# Designing a minibinder against a hemerythrin-like protein

The target was a hemerythrin-like domain-containing protein from Actinomycetes, possibly one domain of a longer chain. Its site was a largely helical surface, with hydrophobic patches bordered by acidic side chains.

Target sequence: MCEYCGCQSLAAIDGLTREHDAVVDLIGRVRDAHRDGRVTAMAELAREIGAVLAPHTEVEEGGLFPAMALEFPEQIAALEDEHRRIEAVLYEANGPFLNDPTWPRRLIDALGLLREHILKEQDGVFPAALAFLDPEHWEVVEEVRARVGSALPRSLP

Starting 64-residue binder: SVEEWIFALRKALNRKVARNFTPEEREEAQRLYDREFEKVYREGRSSRELAFAIAEILERVKNR

The binder's first helix lay across target Phe72 and Phe132, near Glu71 and Asp134, while its third helix ran past target Asp123, Pro127 and Ala131. All structures and binding effects here were computed rather than measured, and could be mistaken. Each round tested one change against the parent sequence, meaning the best design up to that point.

## Round 1: Arg48→Met

The prediction for Arg48→Met was that binding went sharply down. In the binder's third helix, the arginine had only grazed target Leu10, Ile13 and Pro127. Methionine might have seemed suited to those greasy neighbours, but the variant could not be placed confidently on the target, leaving no contacts to interpret.

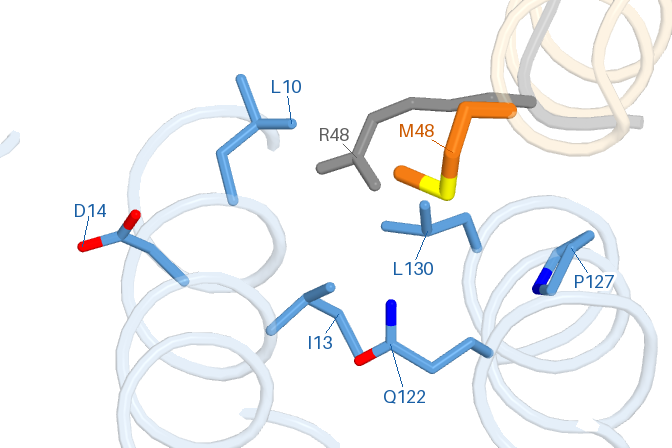
Arg48→Met near target Leu10, Ile13, Pro127 and Leu130, with the old side chain gray, the new one orange and target residues blue. The close-ups each come from a single predicted structure, whose polar contacts are dashed; the description keeps to bonds found in a majority of the models.

## Round 2: Arg48→Glu

According to the prediction, the Arg48→Glu variant bound far worse than the parent sequence. Again no reliable binding geometry emerged. A carboxylate would plausibly be unwelcome beside a hydrophobic patch, although charge could not also account for the methionine result.

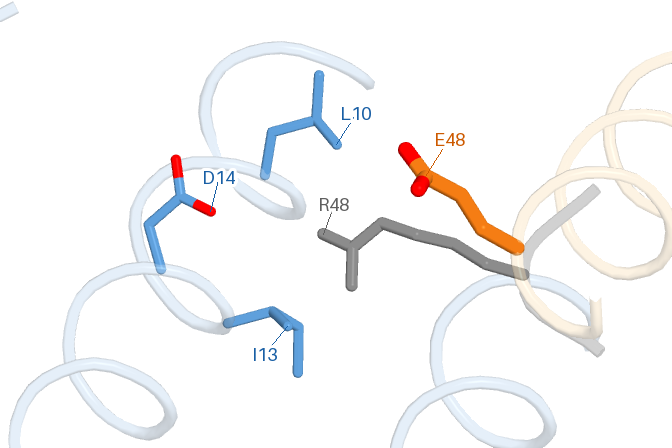
Arg48→Glu, superimposed on the earlier design's pose, near target Leu10, Ile13 and Asp14.

## Round 3: Arg48→Trp

Arg48→Trp strongly favored binding in the model. Where arginine had skimmed the surface, tryptophan packed against target Ile13, Phe126, Pro127 and Leu130 and hydrogen-bonded to the backbone of Gln122. Elsewhere, binder Ala12 gained contact with target Glu71, and binder Trp5 lost target Ala128.

An indole offers both a broad, rigid nonpolar face and an NH donor, a combination that probably suited this patch and that neither methionine nor glutamate supplied. This variant became the parent sequence.

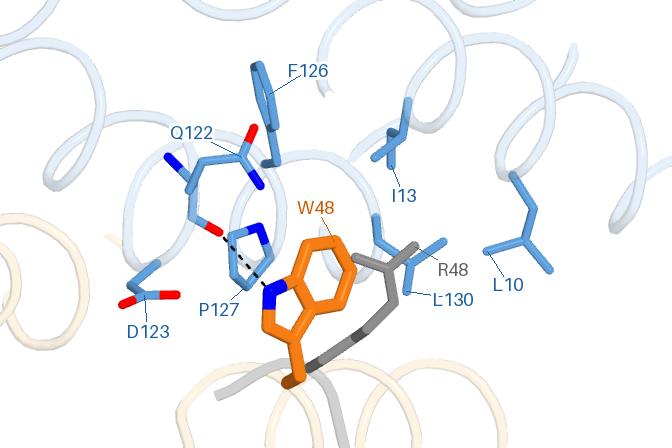
Arg48→Trp among target Ile13, Gln122, Phe126, Pro127 and Leu130.

## Round 4: Ser47→Thr

For Ser47→Thr, predicted binding fell steeply. Threonine kept the serine's hydrogen bond to the backbone of target Asp123 but lost its packing on Pro127. Contacts also reshuffled along the binder's first helix, where Trp5 left target Lys120 and Leu9 traded target Ala131 for Phe132. The extra methyl group may have altered how the binder sat.

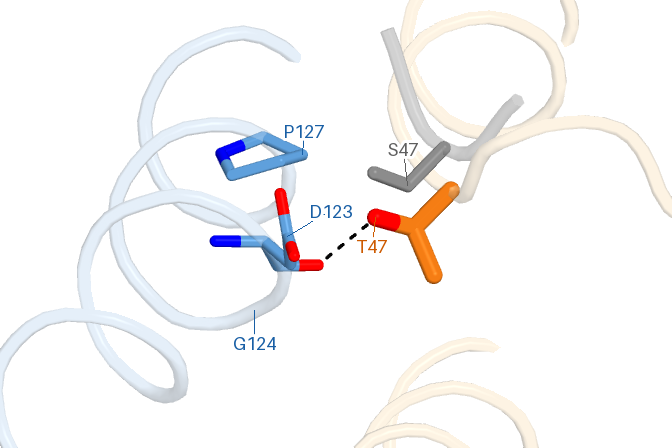
Ser47→Thr beside target Asp123, Gly124 and Pro127.

## Round 5: Leu13→Ile

The Leu13→Ile variant was predicted to bind about as well as the parent sequence. In the binder's first helix, leucine had brushed target Ala131 and Phe132, whereas isoleucine packed properly on Phe132. The added contact brought no evident advantage, and leucine stayed.

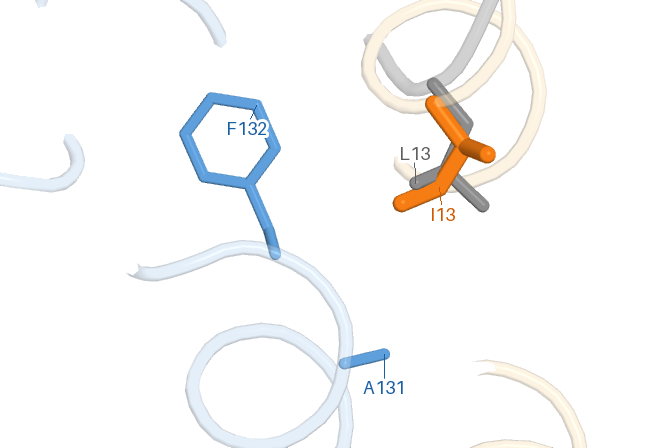
Leu13→Ile next to target Ala131 and Phe132.

## Round 6: Leu58→Ala

Leu58→Ala disfavored binding in the prediction. This third-helix leucine had made only glancing contact with target Ala131, and alanine made no lasting contact. So small a loss hardly explained the result; the leucine may also have supported the binder's own helical packing.

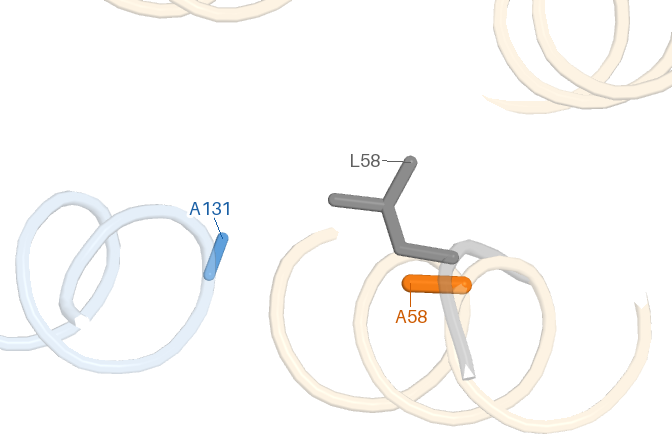
Leu58→Ala opposite target Ala131.

## Round 7: Ala51→Pro

With Ala51→Pro, computed binding dropped heavily. Proline still packed on target Pro127 and Leu130, as alanine had, but binder Phe52 lost target Leu130, binder Trp5 lost target Lys120, and the salt bridge from binder Arg19 to target Glu71 disappeared. Proline lacks a backbone NH and probably distorted the third helix, with effects across the interface.

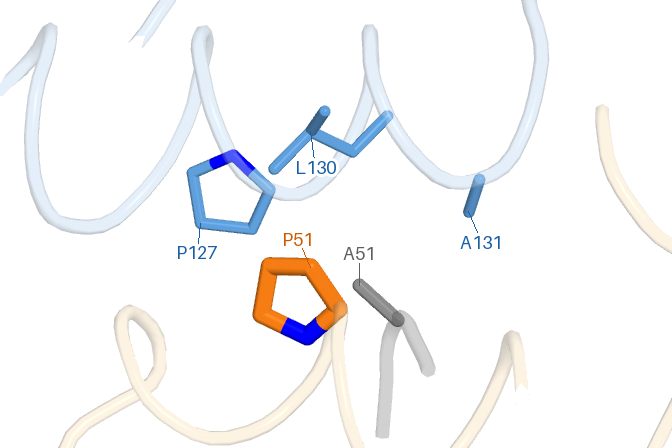
Ala51→Pro against target Pro127, Leu130 and Ala131.

## Round 8: Trp48→Ile

The model had the Trp48→Ile variant binding much more weakly than the parent sequence. Isoleucine merely brushed target Pro127, giving up the ring's packing and its hydrogen bond to Gln122. Neighbouring binder Ala51 also lost target Leu130. Together with methionine, this suggested that hydrophobicity alone was insufficient here without the indole's size, shape or donor.

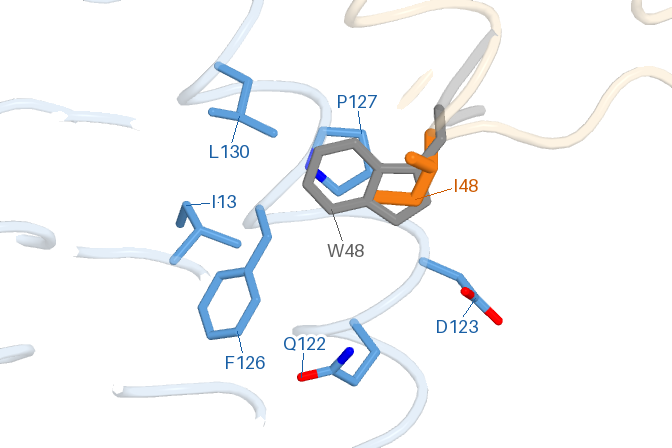
Trp48→Ile with target Ile13, Gln122, Phe126, Pro127 and Leu130.

## Round 9: Lys16→Arg

Lys16→Arg weighed heavily against predicted binding. The first-helix lysine had packed on target Phe132, hydrogen-bonded to its backbone and formed a salt bridge with Asp134. Arginine kept the hydrogen bond, but lost the packing and paired with target Glu71 instead.

Farther along the helix, binder Trp5 lost target Ile76, Leu79 and Lys120. Although the charge was conserved, the switch of acidic partner may have pulled the helix out of position.

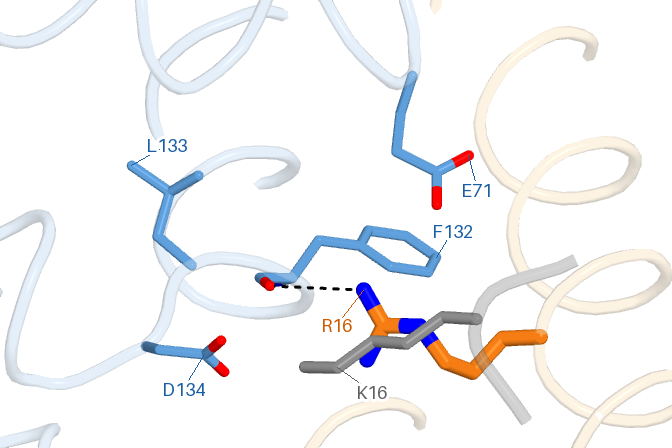
Lys16→Arg among target Glu71, Phe132, Leu133 and Asp134.

## Round 10: Trp5→Met

The forecast for Trp5→Met was a large loss of binding. Near the start of the binder's first helix, tryptophan had filled a mostly nonpolar pocket. Methionine retained target Phe72, Gln75, Gly124 and Val125 and picked up Ala128, but no longer packed on Met68, Ile76, Leu79 or Lys120. The slimmer chain apparently left much of the pocket empty.

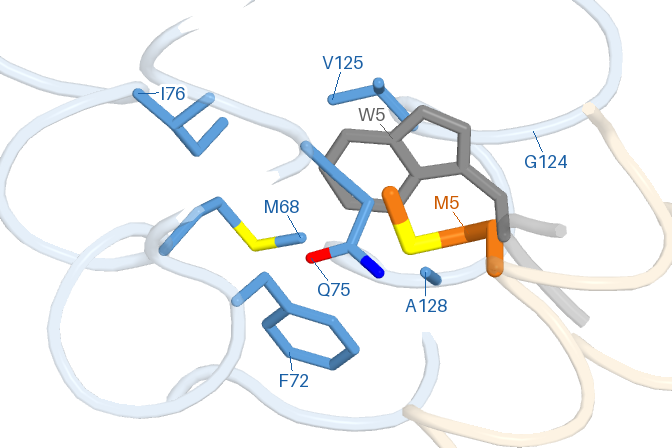
Trp5→Met among target Met68, Phe72, Gln75, Ile76, Gly124, Val125 and Ala128.

## Round 11: Phe52→Val

By the prediction, the Phe52→Val variant bound less well than the parent sequence. From the third helix, phenylalanine had packed on target Leu10 and Leu130, while valine scarcely reached Leu130. It was probably too short to cover both leucines, and its β-branching is also less suited to a helix.

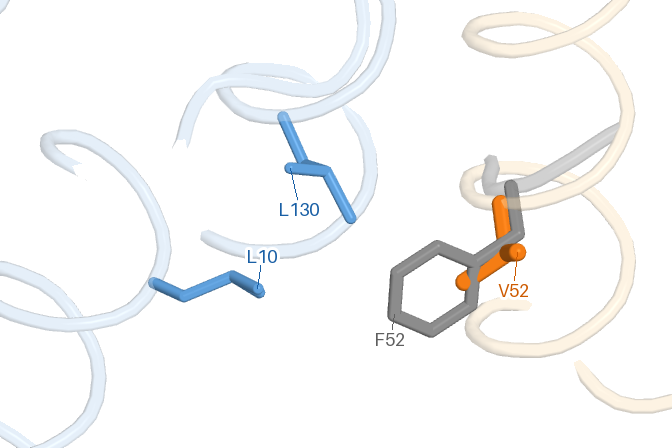
Phe52→Val facing target Leu10 and Leu130.

## Round 12: Ala12→Lys

Ala12→Lys was strongly unfavorable to modelled binding. The binder's alanine had nestled against target Glu71, Phe72 and Phe132; with lysine, no dependable placement was found. Despite the nearby glutamate, there was probably too little room for a long, charged side chain between the aromatic rings.

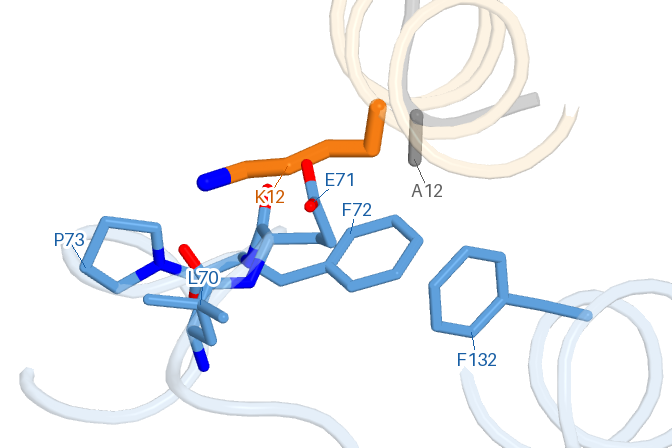
Ala12→Lys, overlaid on the earlier design's pose, near target Glu71, Phe72 and Phe132.

## Round 13: Gln30→Glu

For Gln30→Glu, predicted binding stayed essentially flat. Neither residue, on the binder's second helix, made a persistent contact with the target. The added charge was presumably too remote to matter, and glutamine was retained.

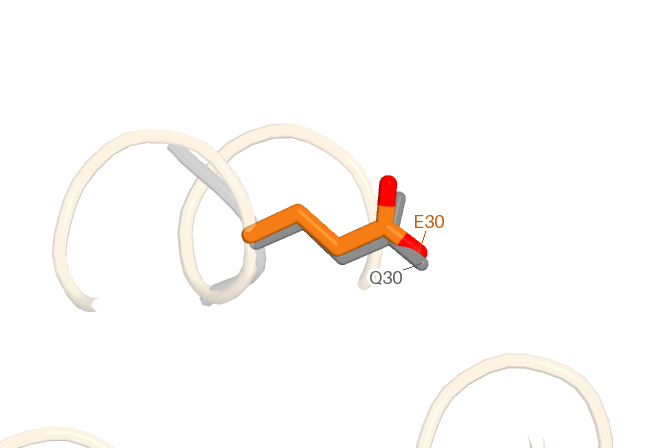
Gln30→Glu, with no target residue near enough to draw.

## Round 14: Val40→Tyr

The Val40→Tyr variant was predicted to bind better than the parent sequence. Neither side chain engaged the target steadily from this second-helix position, and the only difference at the interface was that binder Leu9 lost its packing on target Phe72.

The contacts therefore did not explain the gain. Tyrosine may have steadied the binder's fold, though that was conjecture. The change was carried forward alongside Trp48.

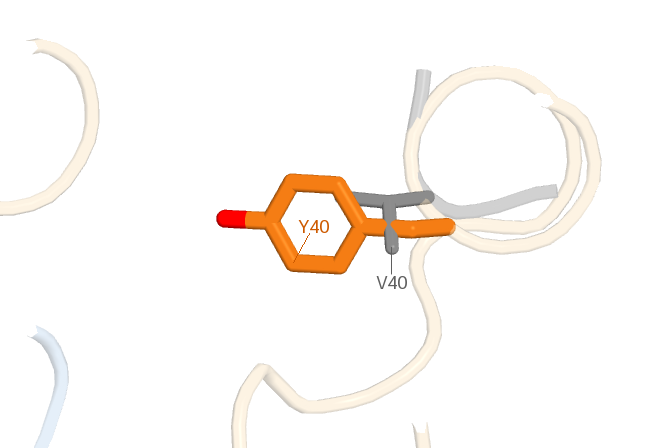
Val40→Tyr, with no target residue close enough to show.

## Round 15: Ala12→Leu

Ala12→Leu greatly reduced predicted binding. Leucine contacted the same target residues as alanine: Glu71, Phe72 and Phe132. However, binder Trp5 lost target Lys120, binder Leu13 lost target Phe132, and binder Arg19 lost its salt bridge to target Glu71. The bulkier group seemed to prop the helix away, consistent with the crowding suspected for lysine.

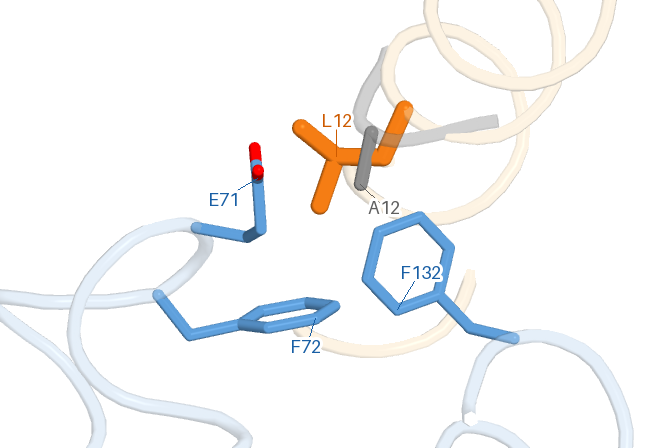
Ala12→Leu against target Glu71, Phe72 and Phe132.

## Round 16: Ser47→Gly

With Ser47→Gly, computed binding went down. Glycine only grazed target Asp123 and Pro127, losing the serine's hydrogen bond and packing, and may have loosened the helix too. Since threonine had fared poorly with the hydrogen bond intact, the position seemed to need both a hydroxyl and a compact shape.

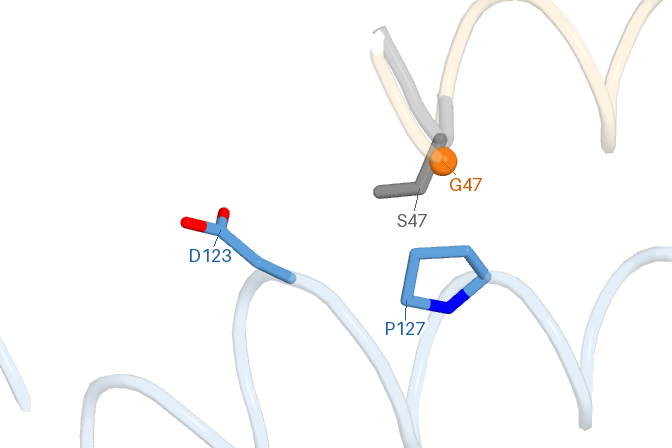
Ser47→Gly beside target Asp123 and Pro127.

## Round 17: Glu4→His

In the prediction, the Glu4→His variant bound much like the parent sequence. Near the binder's N-terminus, glutamate had lightly touched target Gln75, and histidine held no stable contact. That fringe interaction appeared dispensable, and the change was not kept.

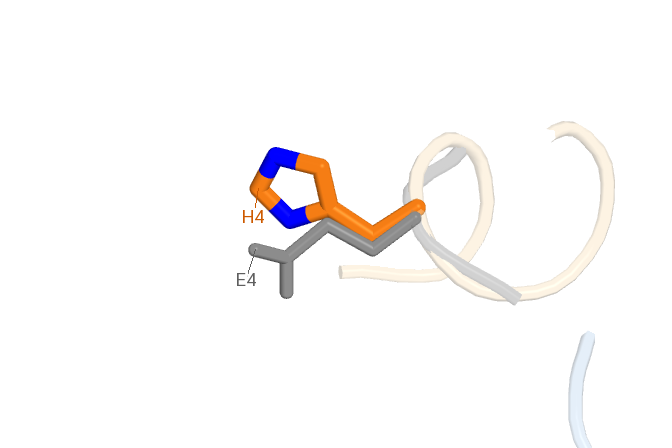
Glu4→His, with no target residue within drawing range.

## Round 18: Glu4→Ser

Glu4→Ser had a roughly neutral influence on predicted binding. Serine brushed target Gln75 as glutamate had, and binder Arg15 added packing on target Glu71 without apparent benefit. As with histidine, this edge position seemed tolerant, and the parent sequence stood.

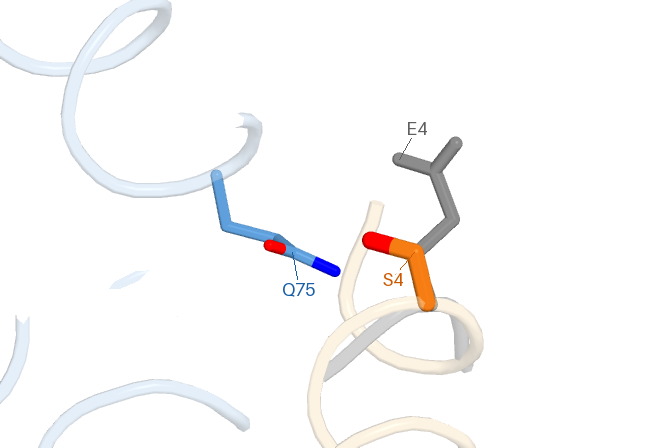
Glu4→Ser near target Gln75.

## The resulting design

The best design carried Arg48→Trp/Val40→Tyr. It was predicted to bind far better than the starting binder, with a confidently modelled interface.

Final sequence: SVEEWIFALRKALNRKVARNFTPEEREEAQRLYDREFEKYYREGRSSWELAFAIAEILERVKNR

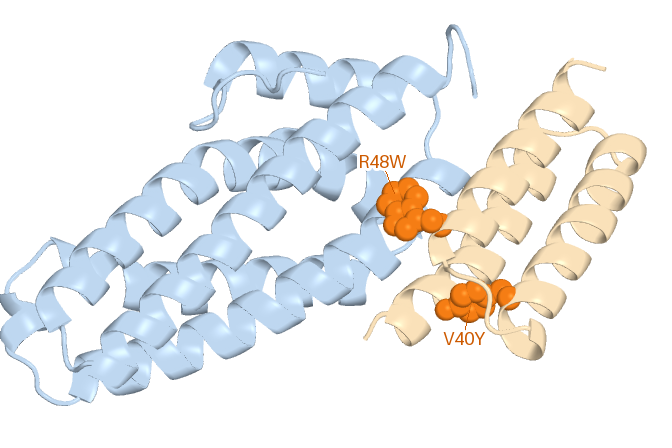
The whole final complex, with the target pale blue, the binder pale orange and the changed side chains, Tyr40 and Trp48, as orange spheres.

## What this target wanted from a binder

The predictions favored two tryptophan anchors. Binder Trp5 filled the pocket around target Met68, Phe72, Ile76 and Leu79, while binder Trp48 covered target Ile13, Phe126, Pro127 and Leu130 and hydrogen-bonded to the Gln122 backbone. Binder Phe52 extended that cover to target Leu10. Smaller aliphatic substitutes fared worse at all three positions.

Where the helices approached the target closely, the predictions favored small binder residues: alanine at 12 and 51, and serine at 47 for the backbone of target Asp123. At the acidic rim they preferred binder Lys16 paired with target Asp134, while binder Arg15 and Arg19 bridged to target Glu71. Binder Tyr40 and Leu58 were favored despite little or no target contact, whereas positions 4, 13 and 30 tolerated the changes tried.

The changes to avoid, on these predictions, were shrinking the aromatic anchors, adding bulk at 12 or 47, placing proline at 51 or glycine at 47, and treating arginine as interchangeable with Lys16.